Biochemist: The target is cytochrome C from Campylobacterales: MKNIFKRLLITLFAVGSFSLLSASEMYIFQTANVKIDNNKAKLYIGTPVKVLKDVDDKNSLVEFSGMVFGNKLYINKDKSLLLASVEKSTFGKDGETKKVQAIIEKGYLASNPLEIWEEHEEFFYENCTQCHAAHAPTEHSMLEWDAILQTMNGFAQLDEEEAAYLARFVKATSNNGFYPKTKK

The starting minibinder is: SFEPARRIIRELREIAKNYDELQLTLRSLQKRVDRADAAGDSPDEVLAAAQRYERFIRAMGLNQ

The two are predicted to dock like this:
């Protein structure tokens, strides 16, 4: 009985893990230097990607889609979140949705987006919750956060780099950012 | 002890000194360590976080 139970748990876990890894959505742990269509590119922190396959023991082939604006891919036409950028090239015609692939080291891939944002969350609560009574990022849309941040950045006296750091966190974790919890 | 986490963070800030986005993250992690130390919390979570960034930065170096 104990051996059958342990084997059943191991088999179920292994099958579930394999299936999840084969089709699982993963997330960029930190901004990565990659190549897209043989051009140097950046793939930005937090971006959801689909893992298509392992290329070798260190690398995976990932796929994601975005809206083209020159050398950049965004989550939407409002350019709310930058997904990727390419050097010395463009992704194609502005306004189109483009699906792209990249090879990335597995160390850049997180299965749980909470691992990515713990330090951003520390920054947010340290600098921002006193102004607006502890708004959770999930309470607002990306556009609402753009308006809130405009006021909050002035009160918190953030420099440009700090403001961008905060903006990406709250928009990525917003109700219509990278990780919508239910409707999709 | 919190010193293993602090040592890792110091090393990573030097290794990644030209990677500005990561510098903000490492500063925030340093403050998280200081807060946990002052509160008398276990160092385990912040050490695990520091080790996660260490593994990442070494993997990044292997690709460059």
């Amino acid at each position: 009985m104990k051996n059958i139970f342990k084997r059943l748990l191991i088999t179920l876990f292994a099958v579930g893990s394999f299936s999840l890894l084969s089709a699982s959505e993963m997330y960029i742990f930190q901004t990565a230097n990659v190549k897209i269509d043989n051009n140097k590119a950046k793939l930005y922190i937090g971006t959801p990607v689909k893992v298509l396959k392992d290329v070798d023991d260190k690398n995976s082939l990932v796929e994601f889609s975005g809206m083209v604006f020159g050398n950049k891919l965004y989550i939407n036409k409002d350019k709310s979140l930058l997904l990727a950028s390419v050097e010395k090239s463009t992704f194609g015609k502005d306004g189109e949705t483009k699906k792209v692939q990249a090879i990335i080291e597995k160390g850049y891939l997180a299965s749980n987006p909470l691992e990515i944002w713990e330090e951003h969350e520390e920054f947010f609560y340290e600098n921002c919750t006193q102004c607006h009574a502890a708004h959770a990022p999930t309470e607002h849309s990306m556009l609402e956060w753009d308006a809130i941040l405009q006021t909050m950045n002035g009160f918190a006296q953030l420099d440009e780099e700090e403001a961008a750091y905060l903006a990406r966190f709250v928009k990525a974790t917003s109700n219509n950012g990278f990780y919508p919890k239910t409707k999709k | 002890s919190f010193e293993p986490a602090r040592r890792i963070i110091r090393e990573l800030r030097e290794i990644a000194k030209n990677y500005d986005e990561l510098q903000l993250t490492l500063r925030s992690l340093q403050k998280r360590v200081d807060r946990a130390d002052a509160a008398g919390d276990s160092p385990d979570e912040v050490l695990a976080a520091a080790q996660r960034y260490e593994r990442f930065i070494r993997a990044m170096g292997l690709n460059q």

Structural biologist: All structures and mutation effects here are computed predictions, not measurements.

Biochemist: What do E21L and L29H do in the binder's second helix?

Structural biologist: Glu21 hydrogen-bonds to target Thr31, and Leu29 rests against target Glu119. The pair is predicted to weaken binding greatly. No reliable pose emerges; losing either contact could be responsible.

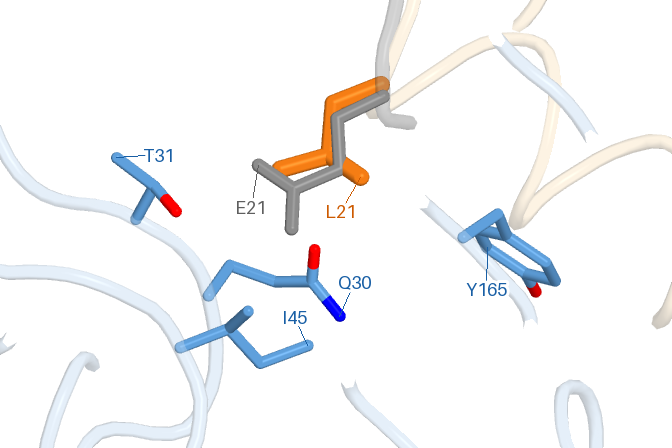
E21L on the parent's pose near target Gln30 and Thr31, with the old side chain gray, the new one orange and target residues blue. Throughout, dashed lines are the polar contacts of just the one model drawn; some don't hold up in repeat predictions, and the text doesn't count them.

Biochemist: What about R35K with R52W?

Structural biologist: Arg35 forms a salt bridge with target Glu122, while Arg52, in the third helix, touches target Phe29 and pairs with Glu115. This is a far poorer predicted binder, with no dependable pose. Tryptophan cannot keep a salt bridge, which may contribute.

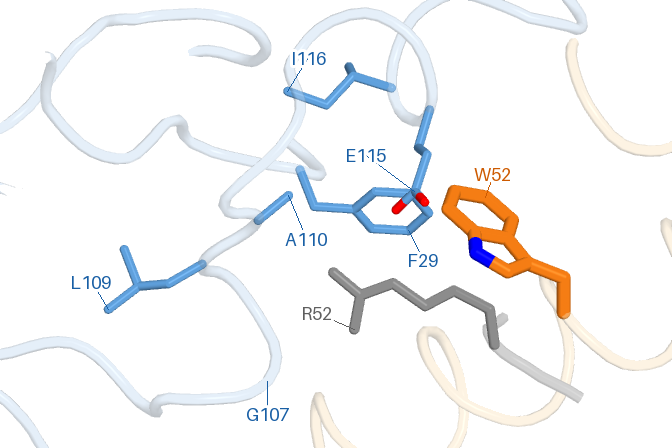
R52W beside target Phe29 and Glu115.

Biochemist: And D20E with S28T, in the second helix?

Structural biologist: Asp20 sits near the like charge of target Glu161; Ser28 touches target Glu119 and hydrogen-bonds to its backbone. The mutations are predicted to strengthen binding, so this design becomes the parent for further changes. Glu20 still faces that charge, but Thr28 lies against target Glu119, Glu122 and Phe123. Its extra methyl may add enough packing to offset hydrogen bonds lost at binder positions 19 and 28, though neither mutation is tested alone.

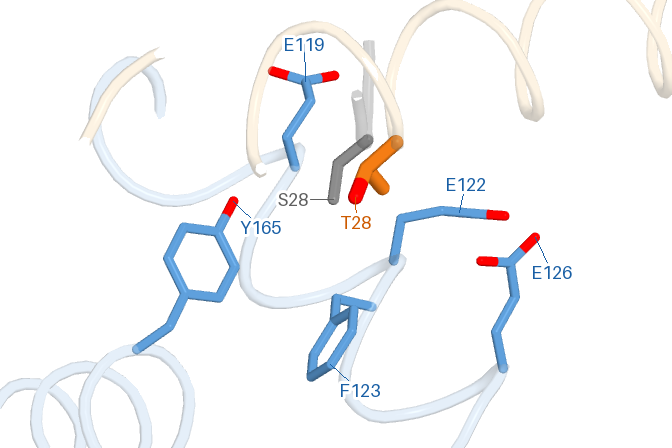
S28T among target Glu119, Glu122 and Phe123.

Biochemist: How do L22Y and R35K fare?

Structural biologist: Leu22 touches target Gln30, and Arg35 now pairs with both target Glu122 and Glu126. The result is a poorer predicted binder than the parent. Tyr22 keeps the same partner, but Lys35 reaches only Glu122, suggesting that arginine's broad charged group spans the two acids better.

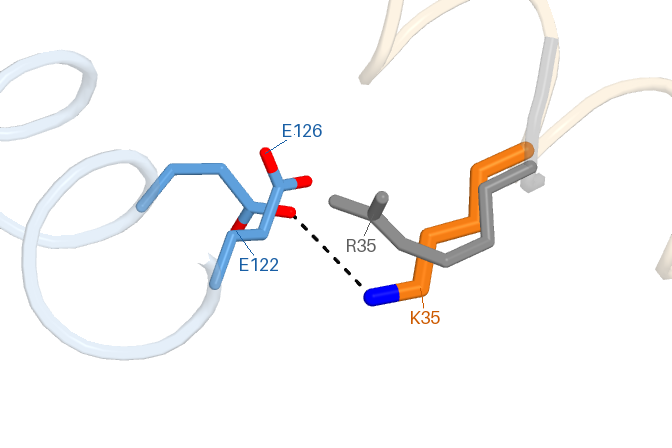
R35K with target Glu122 and Glu126.

Biochemist: What happens with L22V and L29K?

Structural biologist: These leucines contact target Gln30 and Glu119, respectively. Predicted binding weakens sharply. The binder shifts, with Val22's backbone hydrogen-bonding to Gln30 and Lys29 bridging target Glu119 and Glu122, while binder Leu24 and Thr28 lose some packing. The new salt bridges may come at the expense of the helix's fit.

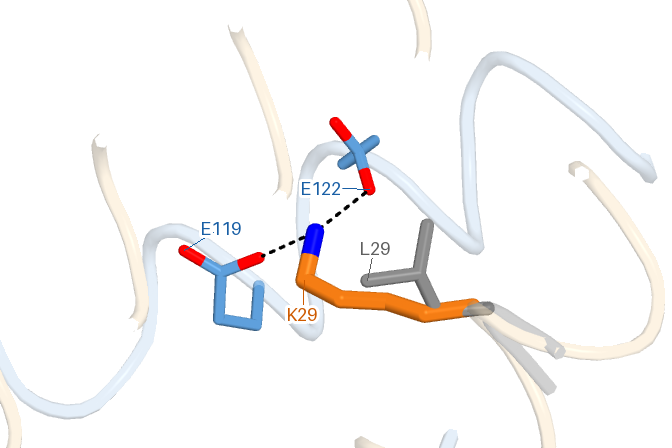
L29K near target Glu119 and Glu122, with the parent laid onto the new pose.

Biochemist: And L24F with T28P?

Structural biologist: Leu24 nestles against target Phe123, Glu162 and Tyr165, and Thr28 against target Glu119, Glu122 and Phe123. The design is a much poorer predicted binder and cannot be placed with confidence. Proline probably disrupts the second helix, and phenylalanine may be too bulky.

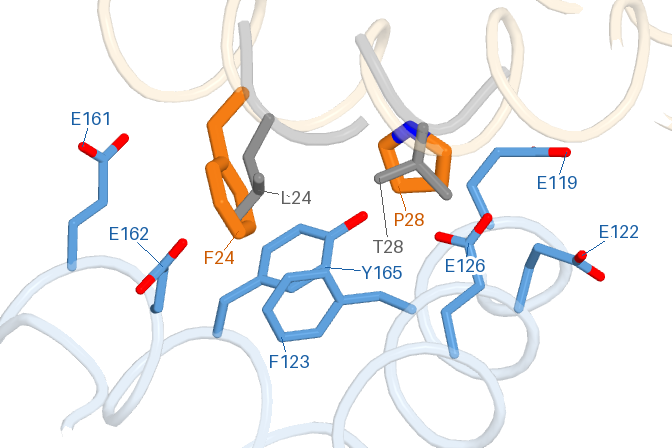
L24F and T28P on the parent's pose, near target Glu119, Phe123 and Tyr165.

Biochemist: What about E20P with F56V?

Structural biologist: Glu20 lies near target Glu161; Phe56, in the third helix, contacts target Phe29, Gln30 and Tyr108. This is a better predicted binder and becomes the parent. Pro20 packs against Glu161, and Val56 keeps the old partners while adding a backbone hydrogen bond to Tyr108. Proline suits the start of a helix and removes a likely repulsion, while valine may let the backbone approach. Either could explain the gain.

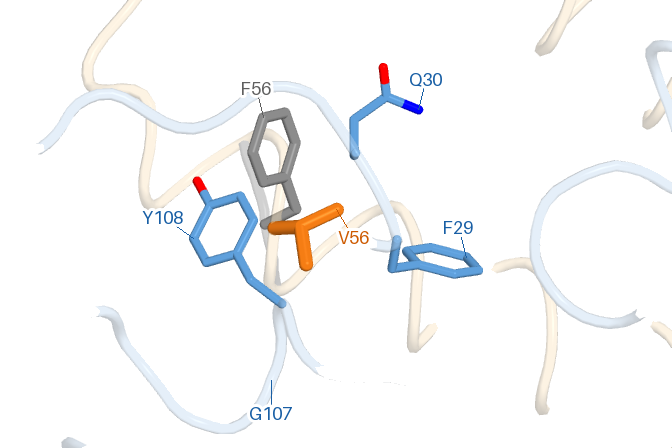
F56V near target Phe29, Gln30 and Tyr108, with the parent laid onto the new pose.

Biochemist: What do Y53N and M60D do in the third helix?

Structural biologist: Tyr53 lies against target Phe29 and Glu119, hydrogen-bonding to the latter; Met60 only grazes target Thr31, Asn33 and Tyr108. Predicted binding is essentially unchanged, so the parent stays. Asn53 makes little contact. Asp60 pairs with target Lys58 and makes a backbone hydrogen bond to target Glu105, despite their like charges. These bonds and new salt bridges from binder Arg27 and Arg52 may balance any losses.

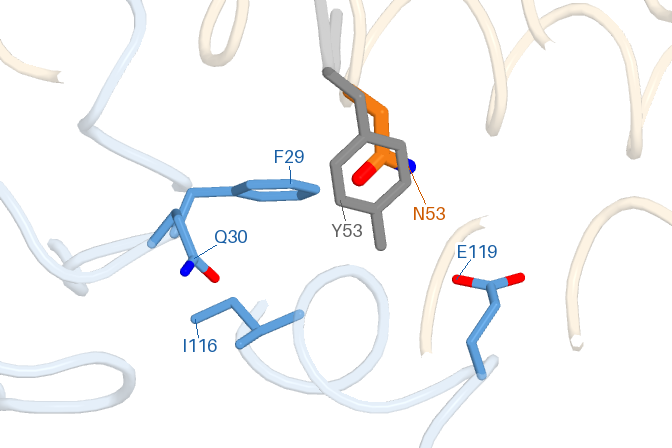
Y53N beside target Phe29 and Glu119.

Biochemist: How about T28K and R32E?

Structural biologist: Thr28 touches target Glu119, and Arg32 bridges target Glu118 and Glu119. Together the mutations are predicted to weaken binding severely. There is no trustworthy pose, but a glutamate facing those acids would probably be repelled, and lysine may crowd position 28.

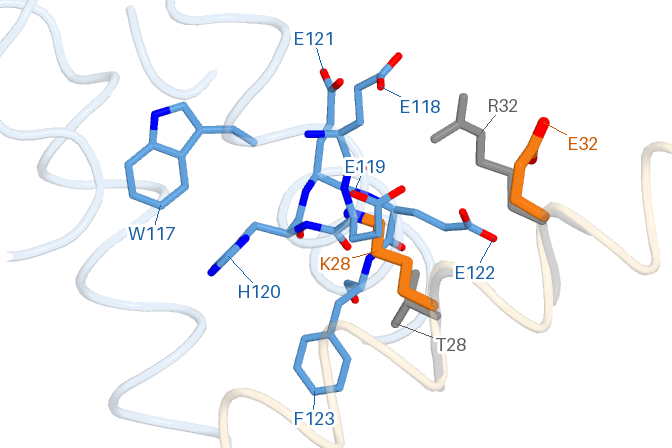
T28K and R32E on the parent's pose, near target Glu118, Glu119 and Glu122.

Biochemist: And R52L with Y53E?

Structural biologist: Both old residues touch target Phe29. Arg52 also bonds to target Glu115 and the Leu109 backbone, and Tyr53 to target Glu119. A far poorer predicted binder results, with no settled pose. Removing a positive charge and adding a negative one likely suits this acidic surface badly.

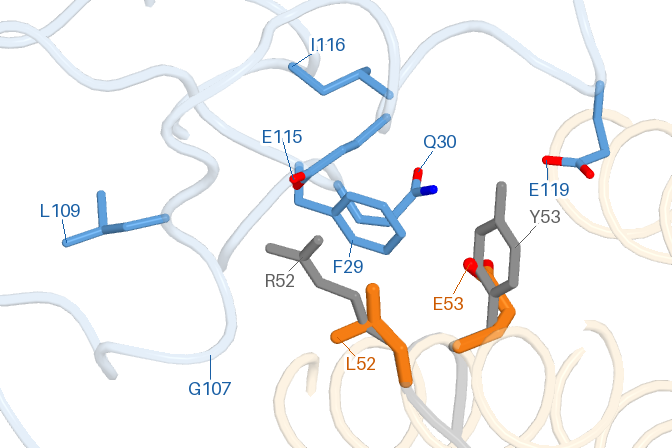
R52L and Y53E on the parent's pose, near target Phe29, Glu115 and Glu119.

Biochemist: What comes of R32W with R52K?

Structural biologist: Arg32 pairs with target Glu118 and Glu119, and Arg52 engages target Phe29, Leu109 and Glu115. Replacing them is predicted to weaken binding. Trp32 lies across target Glu118, Glu119 and Glu122 without salt bridges. Lys52 keeps its salt bridge but loses the Leu109 hydrogen bond, and binder Leu29 loses its packing. Added bulk seems a poor substitute for those interactions.

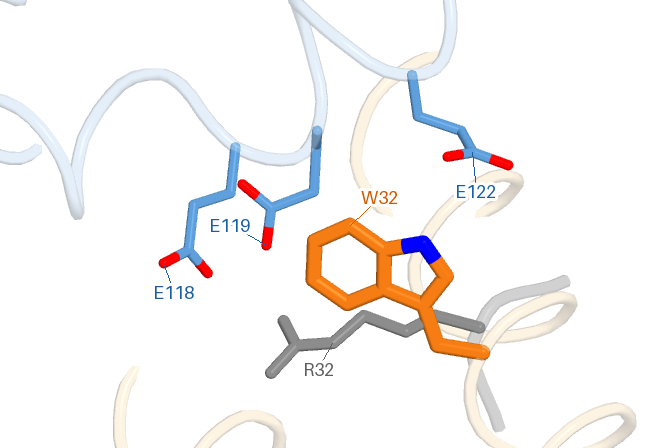
R32W against target Glu118, Glu119 and Glu122.

Biochemist: What about P20R and V56T?

Structural biologist: Pro20 touches target Glu161, and Val56 meets target Phe29, Gln30 and Tyr108. Predicted binding stays about level, and the parent is kept. Thr56, shaped much like valine, preserves the contacts. Arg20 adds salt bridges to target Asp159 and Glu162, so the contacts alone don't explain the lack of gain.

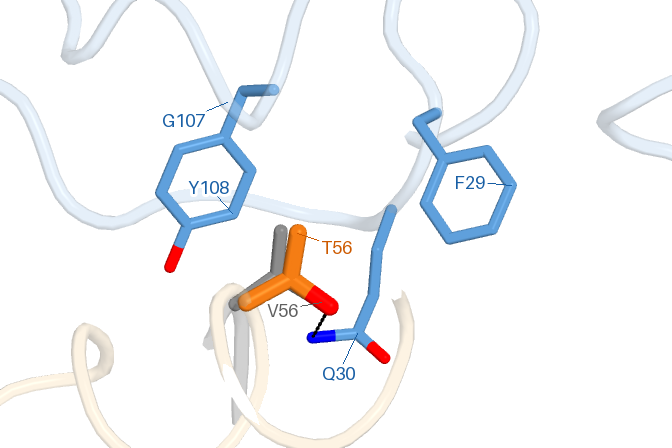
V56T beside target Phe29, Gln30 and Tyr108.

Biochemist: And L24V with R52D?

Structural biologist: Leu24 rests on target Glu162 and Tyr165, while Arg52 holds target Phe29, Leu109 and Glu115. This design is a poorer predicted binder. Val24 touches target Phe123 and Tyr165, Asp52 scarcely reaches Phe29, and binder Lys31 loses its salt bridge to target Glu126. The charge reversal is a plausible cause, though the shorter valine may contribute.

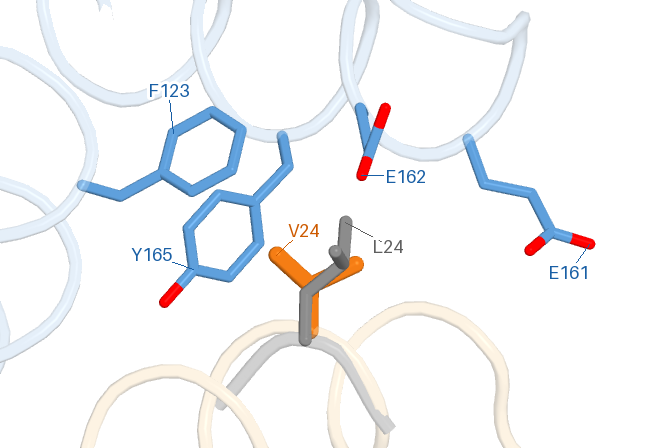
L24V among target Phe123, Glu162 and Tyr165.

Biochemist: How do R6K and Y53Q fare?

Structural biologist: Arg6, in the first helix, has no consistent target contact; Tyr53 touches target Phe29 and hydrogen-bonds to Glu119. The pair is predicted to strengthen binding and is carried forward. Lys6 also lacks a steady partner and Gln53 only brushes the target, so their own contacts don't explain it. The third helix may settle differently: binder Arg52 switches its salt bridge from target Glu115 to Glu118, and binder Ala59 meets target Gly107, although binder Val56 loses its backbone hydrogen bond.

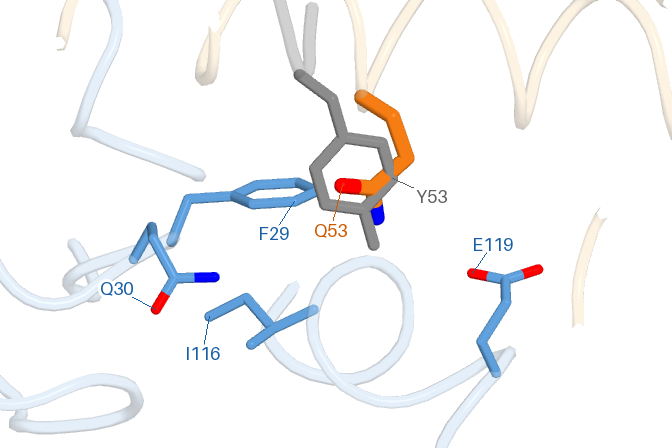
Y53Q beside target Phe29 and Glu119.

Biochemist: What about E21R with R32K?

Structural biologist: Glu21 now sits near the like charge of target Glu161, and Arg32 still bridges target Glu118 and Glu119. Predicted binding is much weaker, and no reliable pose appears. Charge alone would not suggest this, so side-chain shape may matter at either position.

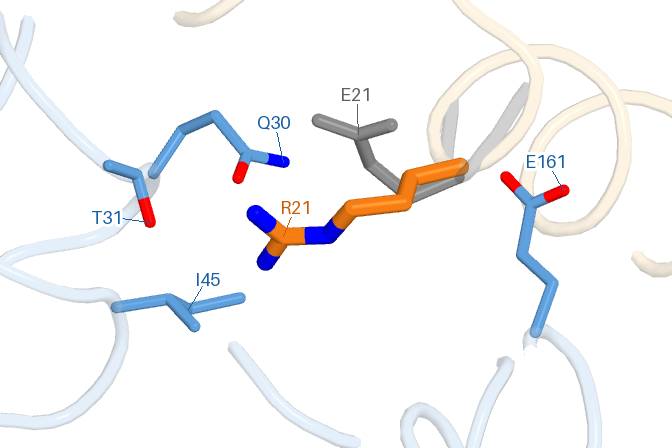
E21R on the parent's pose, near target Thr31 and Glu161.

Biochemist: Which design is best overall?

Structural biologist: The one carrying R6K, D20P, S28T, Y53Q and F56V, a far better predicted binder than the start, with a confidently modelled interface: SFEPAKRIIRELREIAKNYPELQLTLRTLQKRVDRADAAGDSPDEVLAAAQRQERVIRAMGLNQ

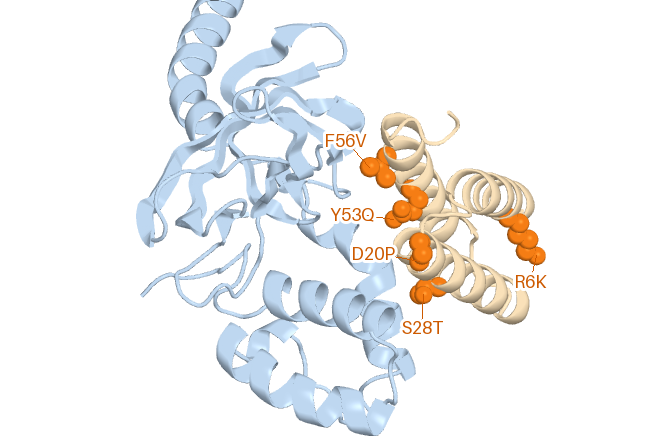
The final complex, with the target pale blue, the binder pale orange and side chains that differ from the start as orange spheres.

Biochemist: What does this target want from a binder?

Structural biologist: The predictions favor arginines facing its acidic surface: binder Arg32 at target Glu118 and Glu119, Arg35 at target Glu122 and Glu126, and Arg52 at target Glu118 and Phe29. Every design replacing one fares worse, even with lysine, although paired mutations leave individual effects uncertain.

They also favor modest-sized packing residues along the binder's second helix: leucines at 22, 24 and 29, and threonine at 28, alongside the unchanged Thr25, which hydrogen-bonds to target Tyr165. In the third helix, Val56, Ala59 and Met60 cover the patch around target Tyr108. Binder position 20 accommodates proline or arginine, 56 accepts valine or threonine, and 53 needs no aromatic ring.

The predictions argue against acids at binder positions 32 and 52, proline in the middle of the second helix, polar replacements for Leu29, and trading established packing for extra salt bridges.